A binder that lies against a protein's helical surface has to cover exposed hydrocarbon while accommodating the polar groups around it, which are costly to strip of water. The target here, a nucleotidyltransferase from Chroococcales, posed this problem at a site where aromatic and aliphatic side chains lay among glutamines, a histidine and a glutamate.

The target sequence was: MSTALDLSQEQWSSYKGAKLPAIQSDHERWQRGWQVAYFLAHLLREQFGATQVAVFGSLSNREDFDIYSDLDLIVWGIHPTRFYQAVAAVTAVSNEFEVDLVDGDTPPLHLSKSLSGALAI

The starting design, a 70-residue helical minibinder, was: SAFMSELFSELMRVAKSGGSIESLFAVLDELLEKYGEDVDAEEIKRRVREEAKYTDNMIDYMRIIFAALQ

Predicted structure:
């Protein structure tokens, strides 16, 4: 049974016009995103031997972070034979956030600008 | 820190072995005492028990513990 299709027009109208909960919700989601990123850094270091982990992208810049934002991490020091296992592990931790994990030992050139603001964690 | 590294490794070991929420708490208590950390362990446990109403996932419990410690 789809409950999303059962919303009344009155509920839609009241919700749409009355408040700005998205701004406060985005801040709380941003805070939860940082907590998850910090946990993932521990996972990468302790389970996969990462020597350095950093956050980049919209998580590192609150003005760019919204309800659709992913967690973007870059990691160094993971053996190449284990990198895809690390990707699988970090993507399984949270249902709320999609996680993009970049191999810092072979960084893609198209991310050069995004990576310039990376914050080590 | 050595505390955070050892805590992560030991909690993960319990989670992978199919341990209980109380086993996670026992590890937390043991390591807080070992390292002399000045932390409100009962508040951390309260947060985890509240989350346990909505999930059986031990990784979720570990995330709550680590969020409270940073």
């Amino acid at each position: 049974m789809s409950t999303a299709l059962d919303l009344s027009q009155e509920q839609w109208s009241s919700y749409k016009g009355a408040k700005l909960p998205a701004i406060q919700s985005d801040h709380e989601r941003w805070q939860r995103g940082w907590q998850v990123a910090y946990f993932l850094a521990h996972l990468l270091r302790e389970q996969f031997g990462a020597t350095q982990v950093a956050v980049f992208g919209s998580l590192s810049n609150r003005e760019d972070f919204d309800i659709y934002s992913d967690l973007d991490l870059i990691v160094w020091g993971i053996h190449p034979t284990r990198f895809y296992q690390a990707v699988a592990a970090v993507t399984a931790v949270s249902n709320e956030f999609e996680v993009d994990l970049v191999d810092g030992d072979t960084p893609p050139l198209h991310l050069s600008k995004s990576l310039s603001g990376a914050l080590a964690i | 820190s050595a505390f955070m590294s050892e805590l992560f490794s030991e909690l993960m070991r319990v989670a992978k072995s199919g341990g209980s929420i109380e086993s996670l708490f026992a590890v937390l208590d043991e390591l807080l005492e070992k390292y002399g950390e000045d932390v409100d362990a009962e508040e951390i446990k309260r947060r985890v028990r509240e989350e346990a109403k909505y999930t059986d996932n031990m990784i979720d419990y570990m995330r709550i513990i680590f969020a409270a410690l940073q």

All structures and binding outcomes described here were computational estimates, and none was measured.

In the starting model, the binder's first helix placed Phe8 against target Phe39, His42, Leu43, Glu46 and Gln47, while its Ser5 and Lys16 formed hydrogen bonds with target Glu46 and Gln47, respectively. On the binder's fourth helix, Ile59, Met62, Arg63 and Phe66 gathered around target Phe39. Binder Ala67 met target Gln35, and the binder's terminal Gln70 rested on target Tyr38.

The first candidate, Phe8→Tyr + Gln70→His, was predicted to bind far worse than the starting design. Both mutations altered interface residues, adding a hydroxyl to the ring at position 8 and offering target Tyr38 an imidazole in place of an amide. The candidate could not be placed reliably on the target, so no new contacts explained the loss.

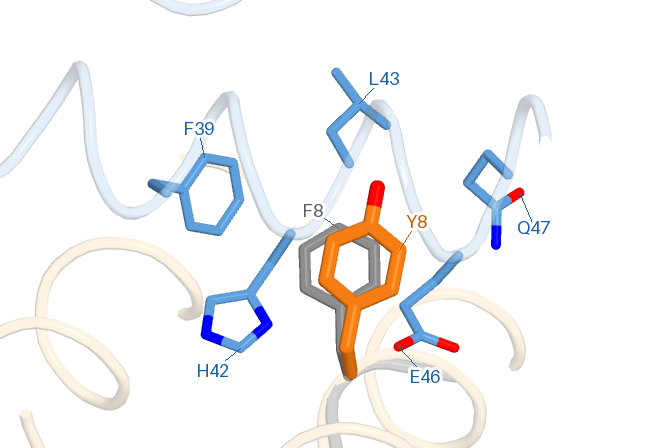
Phe8→Tyr is overlaid on the earlier pose, with the old side chain gray, the new one orange, and target Phe39, His42, Leu43, Glu46 and Gln47 blue. These views use one predicted model apiece and draw its polar contacts as dashes; the text counts only contacts that most of the models share.

With Phe8→Trp + Ser9→Met + Ala67→Arg on the binder, computed affinity fell steeply. All three side chains grew, including that at position 9, where serine had only grazed target Glu46. Crowding was a plausible cause, although no dependable complex emerged to show it.

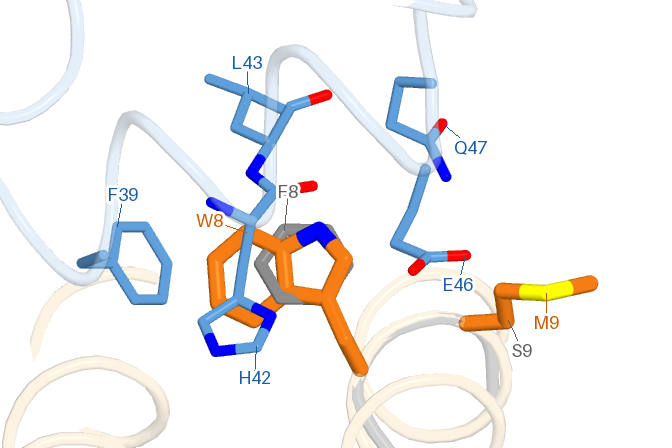
Phe8→Trp + Ser9→Met is overlaid on the earlier pose beside target Phe39, His42, Leu43, Glu46 and Gln47.

The binder carrying Met62→Ile + Ala67→Gly was expected to bind much less avidly than the starting design. A branched side chain replaced the flexible one against target Phe39, and the methyl group against target Gln35 disappeared. Glycine may also have loosened the fourth helix, but the binding geometry remained uncertain.

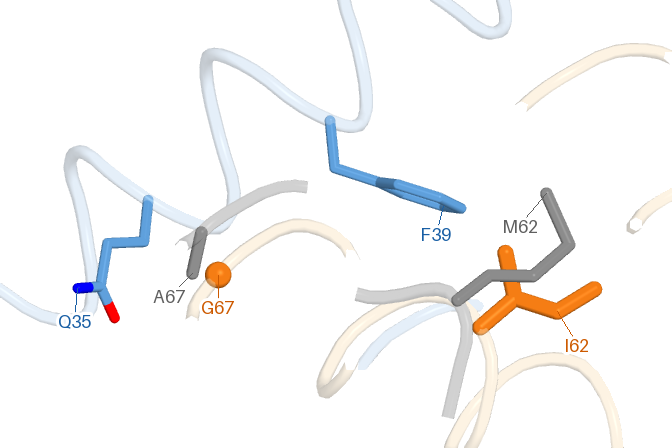
Met62→Ile + Ala67→Gly is shown with target Gln35 and Phe39.

Within the binder, Arg63→Ile + Gln70→His greatly increased predicted affinity, and this became the best design so far. Arg63 had lain against target Phe39 and Val93, whereas Ile63 settled against Gln35, Val36 and Phe39. Binder His70 kept the contact with target Tyr38, although binder Ile59 lost its contact with Val93. A compact hydrocarbon probably suited this largely nonpolar patch better than a long, charged side chain, but the two mutations' contributions could not be separated.

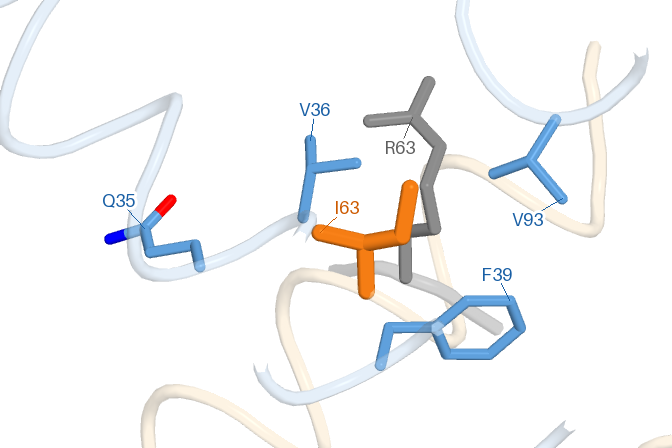
Arg63→Ile is shown with target Gln35, Val36, Phe39 and Val93.

In terms of modelled binding, Leu7→Ala + Phe8→Tyr + Phe66→Met was a large step backward from that design. Tyr8 added a hydrogen bond to target Gln47, and Met66 touched target Phe39 as well as His42, yet the binder shifted. Position 7 made no lasting target contact with either side chain. Losing the ring at 66, or the leucine's support within the binder, may have outweighed the new bond.

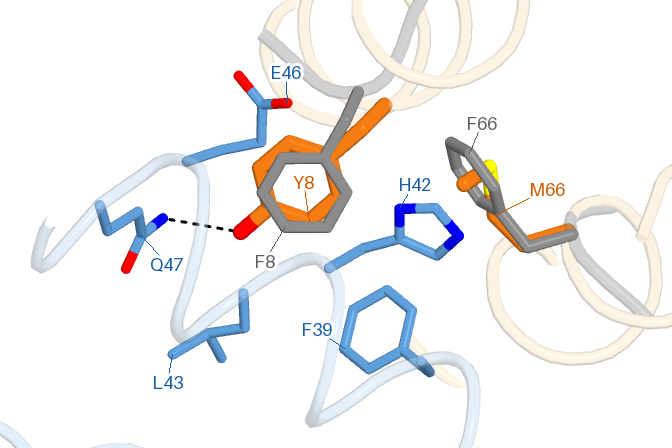
Phe8→Tyr + Phe66→Met is shown with target Phe39, His42, Leu43, Glu46 and Gln47.

Under Phe8→Tyr + Ser9→Asn + Met58→Leu, predicted binding was better, and all three mutations were carried forward. Tyr8 preserved the phenylalanine's packing and formed a hydrogen bond with target Gln47. Asn9, longer than serine, bonded to target Glu46, whose carboxylate is a natural acceptor for an amide donor. Position 58 had no persistent target contact before or after. The added bonds offered a likely explanation, although the earlier candidates containing Tyr8 showed that tyrosine did not guarantee a gain.

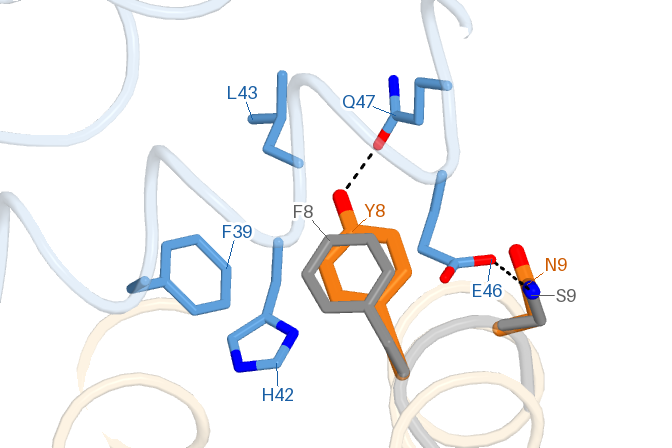
Phe8→Tyr + Ser9→Asn is shown with target Phe39, His42, Leu43, Glu46 and Gln47.

According to the prediction, Met4→Val + Phe66→Met bound far worse than the new best design so far. The shorter Val4 scarcely reached target His42, on which Met4 had rested. Binder Phe66 had by now spanned target Tyr38, Phe39 and His42, and methionine gave up Tyr38. Both mutations thus appeared to thin the coverage of the target's rings.

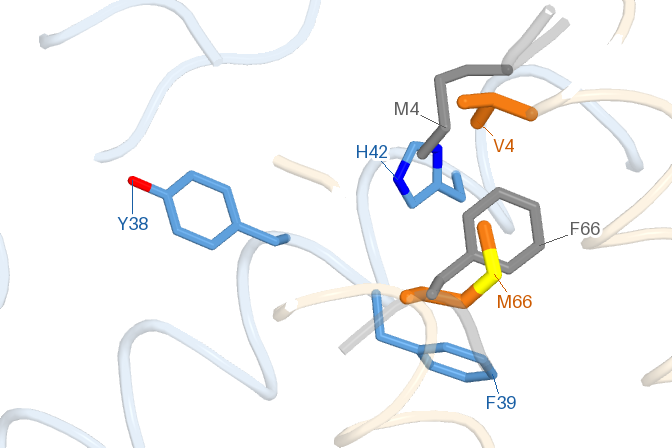
Met4→Val + Phe66→Met is shown with target Tyr38, Phe39 and His42.

With Ser5→Lys + Ile59→Gln, computed affinity dropped sharply, and no credible binding arrangement was found. Lysine might have complemented target Glu46, but it replaced a short hydroxyl already bonded there. Glutamine meanwhile put a polar amide where isoleucine had covered target Phe39. Either could have been responsible.

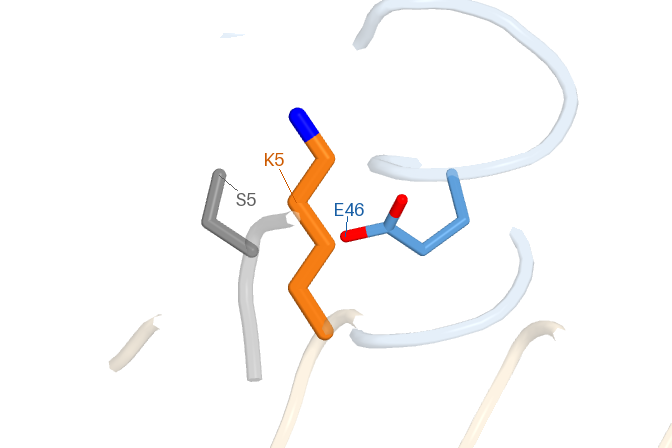
Ser5→Lys is shown with target Glu46.

The binder with Ser5→Tyr + Tyr8→Leu was expected to bind much less avidly. Tyr5 leaned on target Glu46 without the serine's hydrogen bond, and Leu8 retained only target Phe39 and Glu46. The binder moved, its Asn9 switching from Glu46 to Gln47 and its Phe66 leaving Tyr38. Leucine seemed unable to span the surface that the ring had covered.

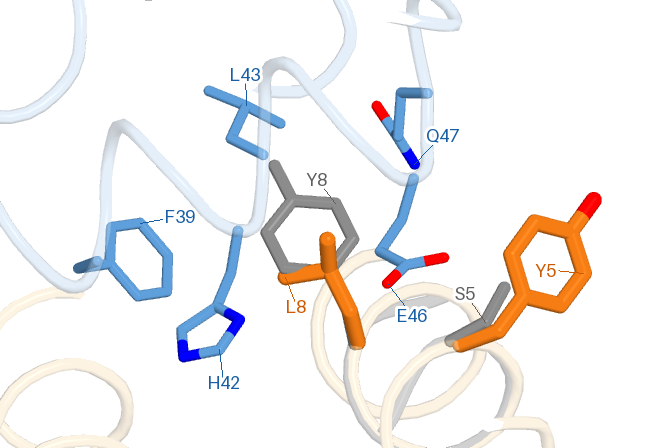
Ser5→Tyr + Tyr8→Leu is shown with target Phe39, His42, Leu43, Glu46 and Gln47, the old binder superimposed on the new pose.

In the fourth helix, Ile64→Gly + Ala67→Pro greatly decreased predicted affinity. Ile64 had only brushed target Gln35, while Ala67 had sat against it. No trustworthy complex resulted, perhaps because glycine adds flexibility and proline breaks backbone hydrogen bonding, both of which destabilize helices.

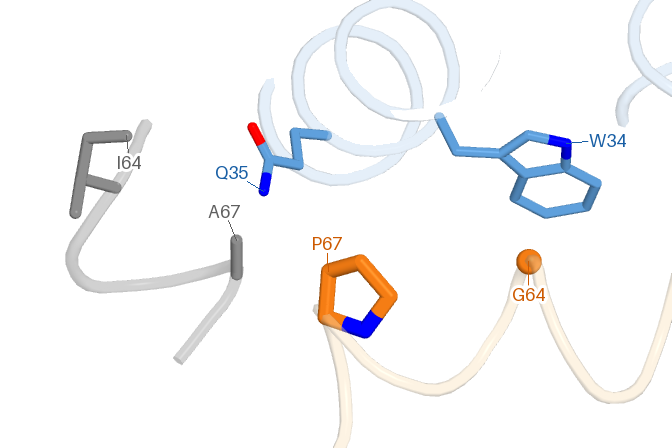
Ile64→Gly + Ala67→Pro is shown with target Trp34 and Gln35.

For modelled binding, Tyr8→Ala + Met12→Leu + Ile59→Gly was a major setback. Ala8 reached only target His42, Gly59 left target Phe39, and binder Met4 and Ser5 lost their respective packing and hydrogen bond. In return, Leu12 engaged target Phe39, Leu43 and Gln47 more fully than methionine had, and binder Asn57 reached target Val93 and Asn95. These gains apparently could not replace what was removed.

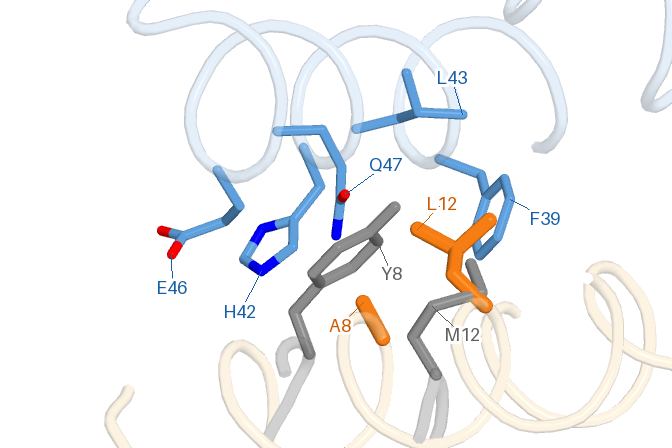
Tyr8→Ala + Met12→Leu is shown with target Phe39, His42, Leu43, Glu46 and Gln47.

Under Arg47→Leu + Ile64→Val + Ala67→Arg, predicted binding was far worse, and the binder's placement was unresolved. All three original residues, including Arg47 on the binder's third helix, had bordered target Gln35, but only Ala67 had packed against it. Arginine at 67 again accompanied a loss, suggesting limited room there.

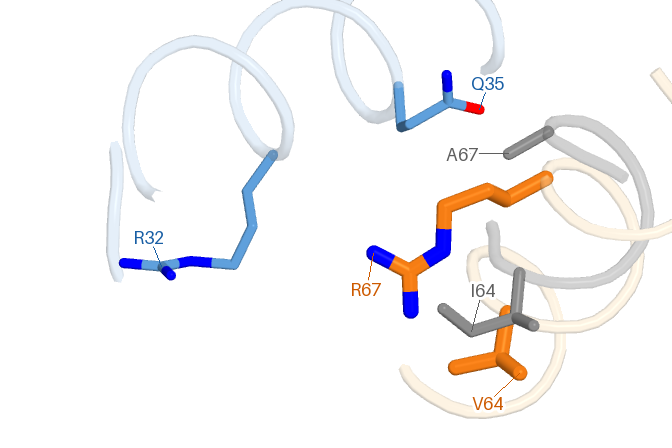
Ile64→Val + Ala67→Arg is shown with target Arg32 and Gln35.

The Lys16→Leu + Arg47→His candidate was predicted to bind worse than the best design so far. Binder Lys16 had by then only skimmed target Gln47, as binder Arg47 had target Gln35, and neither replacement held a contact. Such marginal interactions explained little, though their loss was consistent with a milder decline than the others.

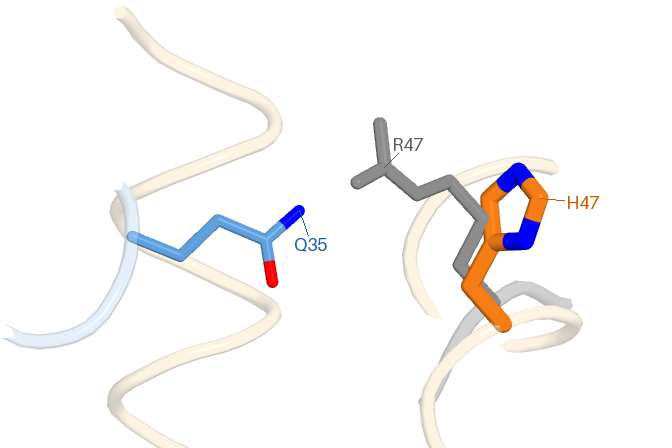
Binder Arg47→His is shown with target Gln35.

With Ser5→Asp + Ile59→Leu, computed affinity decreased greatly. Aspartate put a negative charge where serine had bonded to target Glu46, and leucine changed the shape presented to target Phe39. Repulsion between carboxylates was a reasonable inference, but there was no reliable structure to support it.

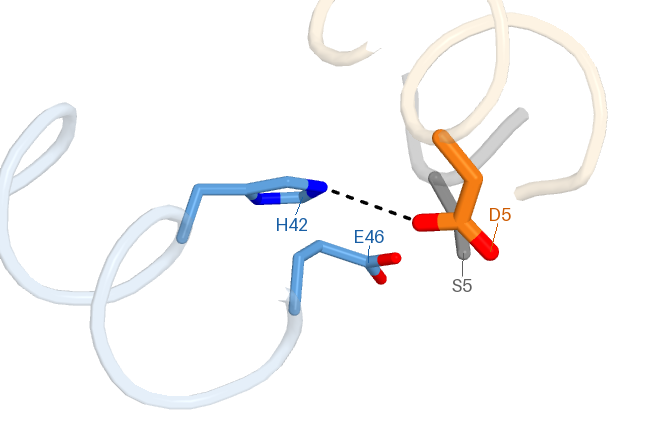
Ser5→Asp is shown with target His42 and Glu46.

The binder bearing Met4→Glu + Tyr8→Phe + His70→Gln was expected to bind far less avidly. Glu4 stayed against target His42 and gained a hydrogen bond to Tyr38, while Gln70 preserved both packing and bonding with that tyrosine. However, Phe8 could not bond to target Gln47, the binder shifted, and its Ile59 left Phe39. These losses presumably outweighed the new polar contact.

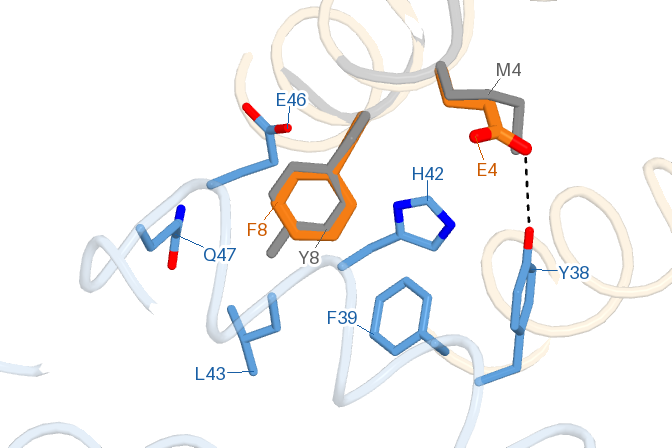
Met4→Glu + Tyr8→Phe is shown with target Tyr38, Phe39, His42, Leu43, Glu46 and Gln47.

Restoring three starting residues through Tyr8→Phe + Asn9→Ser + His70→Gln strongly reduced predicted affinity. Packing at positions 8 and 70 survived, but the three positions lost their hydrogen bonds to target Gln47, Glu46 and Tyr38. Binder Met4 and Phe66 also stopped packing against His42 and Tyr38, respectively. This supported a collective role for the polar contacts without singling one out.

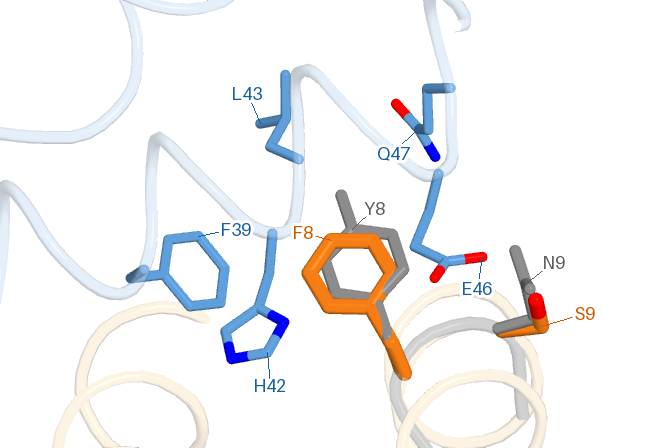
Tyr8→Phe + Asn9→Ser is shown with target Phe39, His42, Leu43, Glu46 and Gln47.

In terms of computed binding, Asn9→Tyr + Phe66→His was a large step backward. Tyr9 lay against target Glu46 and bonded to its backbone instead of its side chain. The binder shifted, and its Met4 exchanged packing on target His42 for a backbone hydrogen bond. His66 kept all of the phenylalanine's neighbours, so any cost there may have come from its smaller, more polar ring.

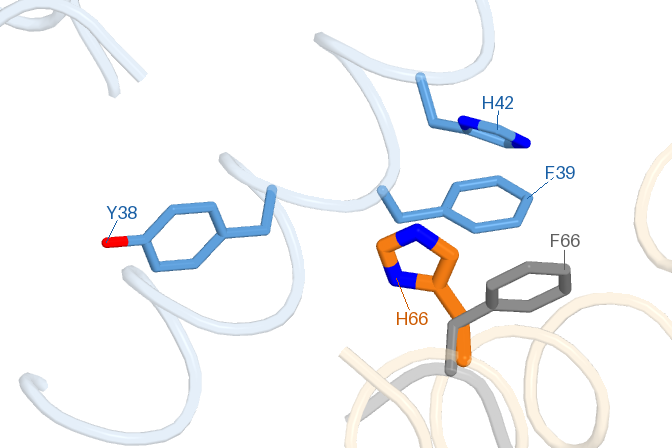
Phe66→His is shown with target Tyr38, Phe39 and His42, the old binder superimposed on the new pose.

Under Arg47→Phe + Phe66→Leu + His70→Glu, predicted binding was much worse, with no well-defined complex. Binder Arg47 had been peripheral, but Phe66 and His70 had both presented rings to target Tyr38. Removing them together plausibly weakened that end of the interface.

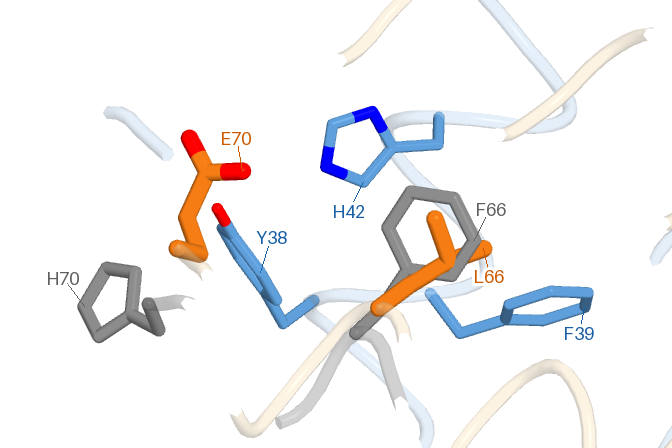
Phe66→Leu + His70→Glu is overlaid on the earlier pose beside target Tyr38, Phe39 and His42.

The best design overall therefore carried Phe8→Tyr + Ser9→Asn + Met58→Leu + Arg63→Ile + Gln70→His. Its interface was modelled with confidence, and it was predicted to bind far better than the starting design.

Its sequence was: SAFMSELYNELMRVAKSGGSIESLFAVLDELLEKYGEDVDAEEIKRRVREEAKYTDNLIDYMIIIFAALH

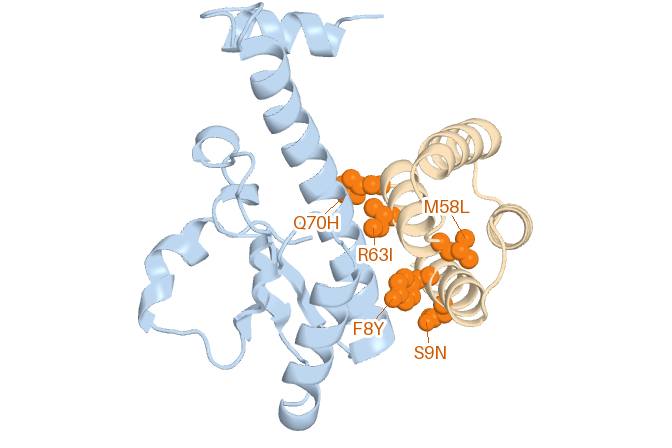
The whole final complex is shown with the target pale blue, the binder pale orange, and side chains that differ from the start as orange spheres.

Taken together, the predictions favored a binder that surrounded target Phe39 with nonpolar side chains and offered hydrogen bonds to the polar residues nearby. On the fourth helix, this meant Ile59, Met62 and Ile63, with Phe66 spanning target Tyr38, Phe39 and His42, and a small, helix-forming Ala67 beside target Gln35. On the first helix, it meant Met4 against target His42, Tyr8 combining broad packing with a bond to target Gln47, and the neutral donors Ser5 and Asn9 facing target Glu46. At the binder's terminus, His70 both packed against and bonded to target Tyr38.

Because mutations always came in groups, these preferences remained inferences. With that qualification, the predictions disfavored charge or bulk at binder position 5, loss of the ring at 8, replacement of Ile59 or Phe66, and glycine, proline or arginine at 67. They favored new hydrogen bonds when the existing packing and the binder's placement were preserved.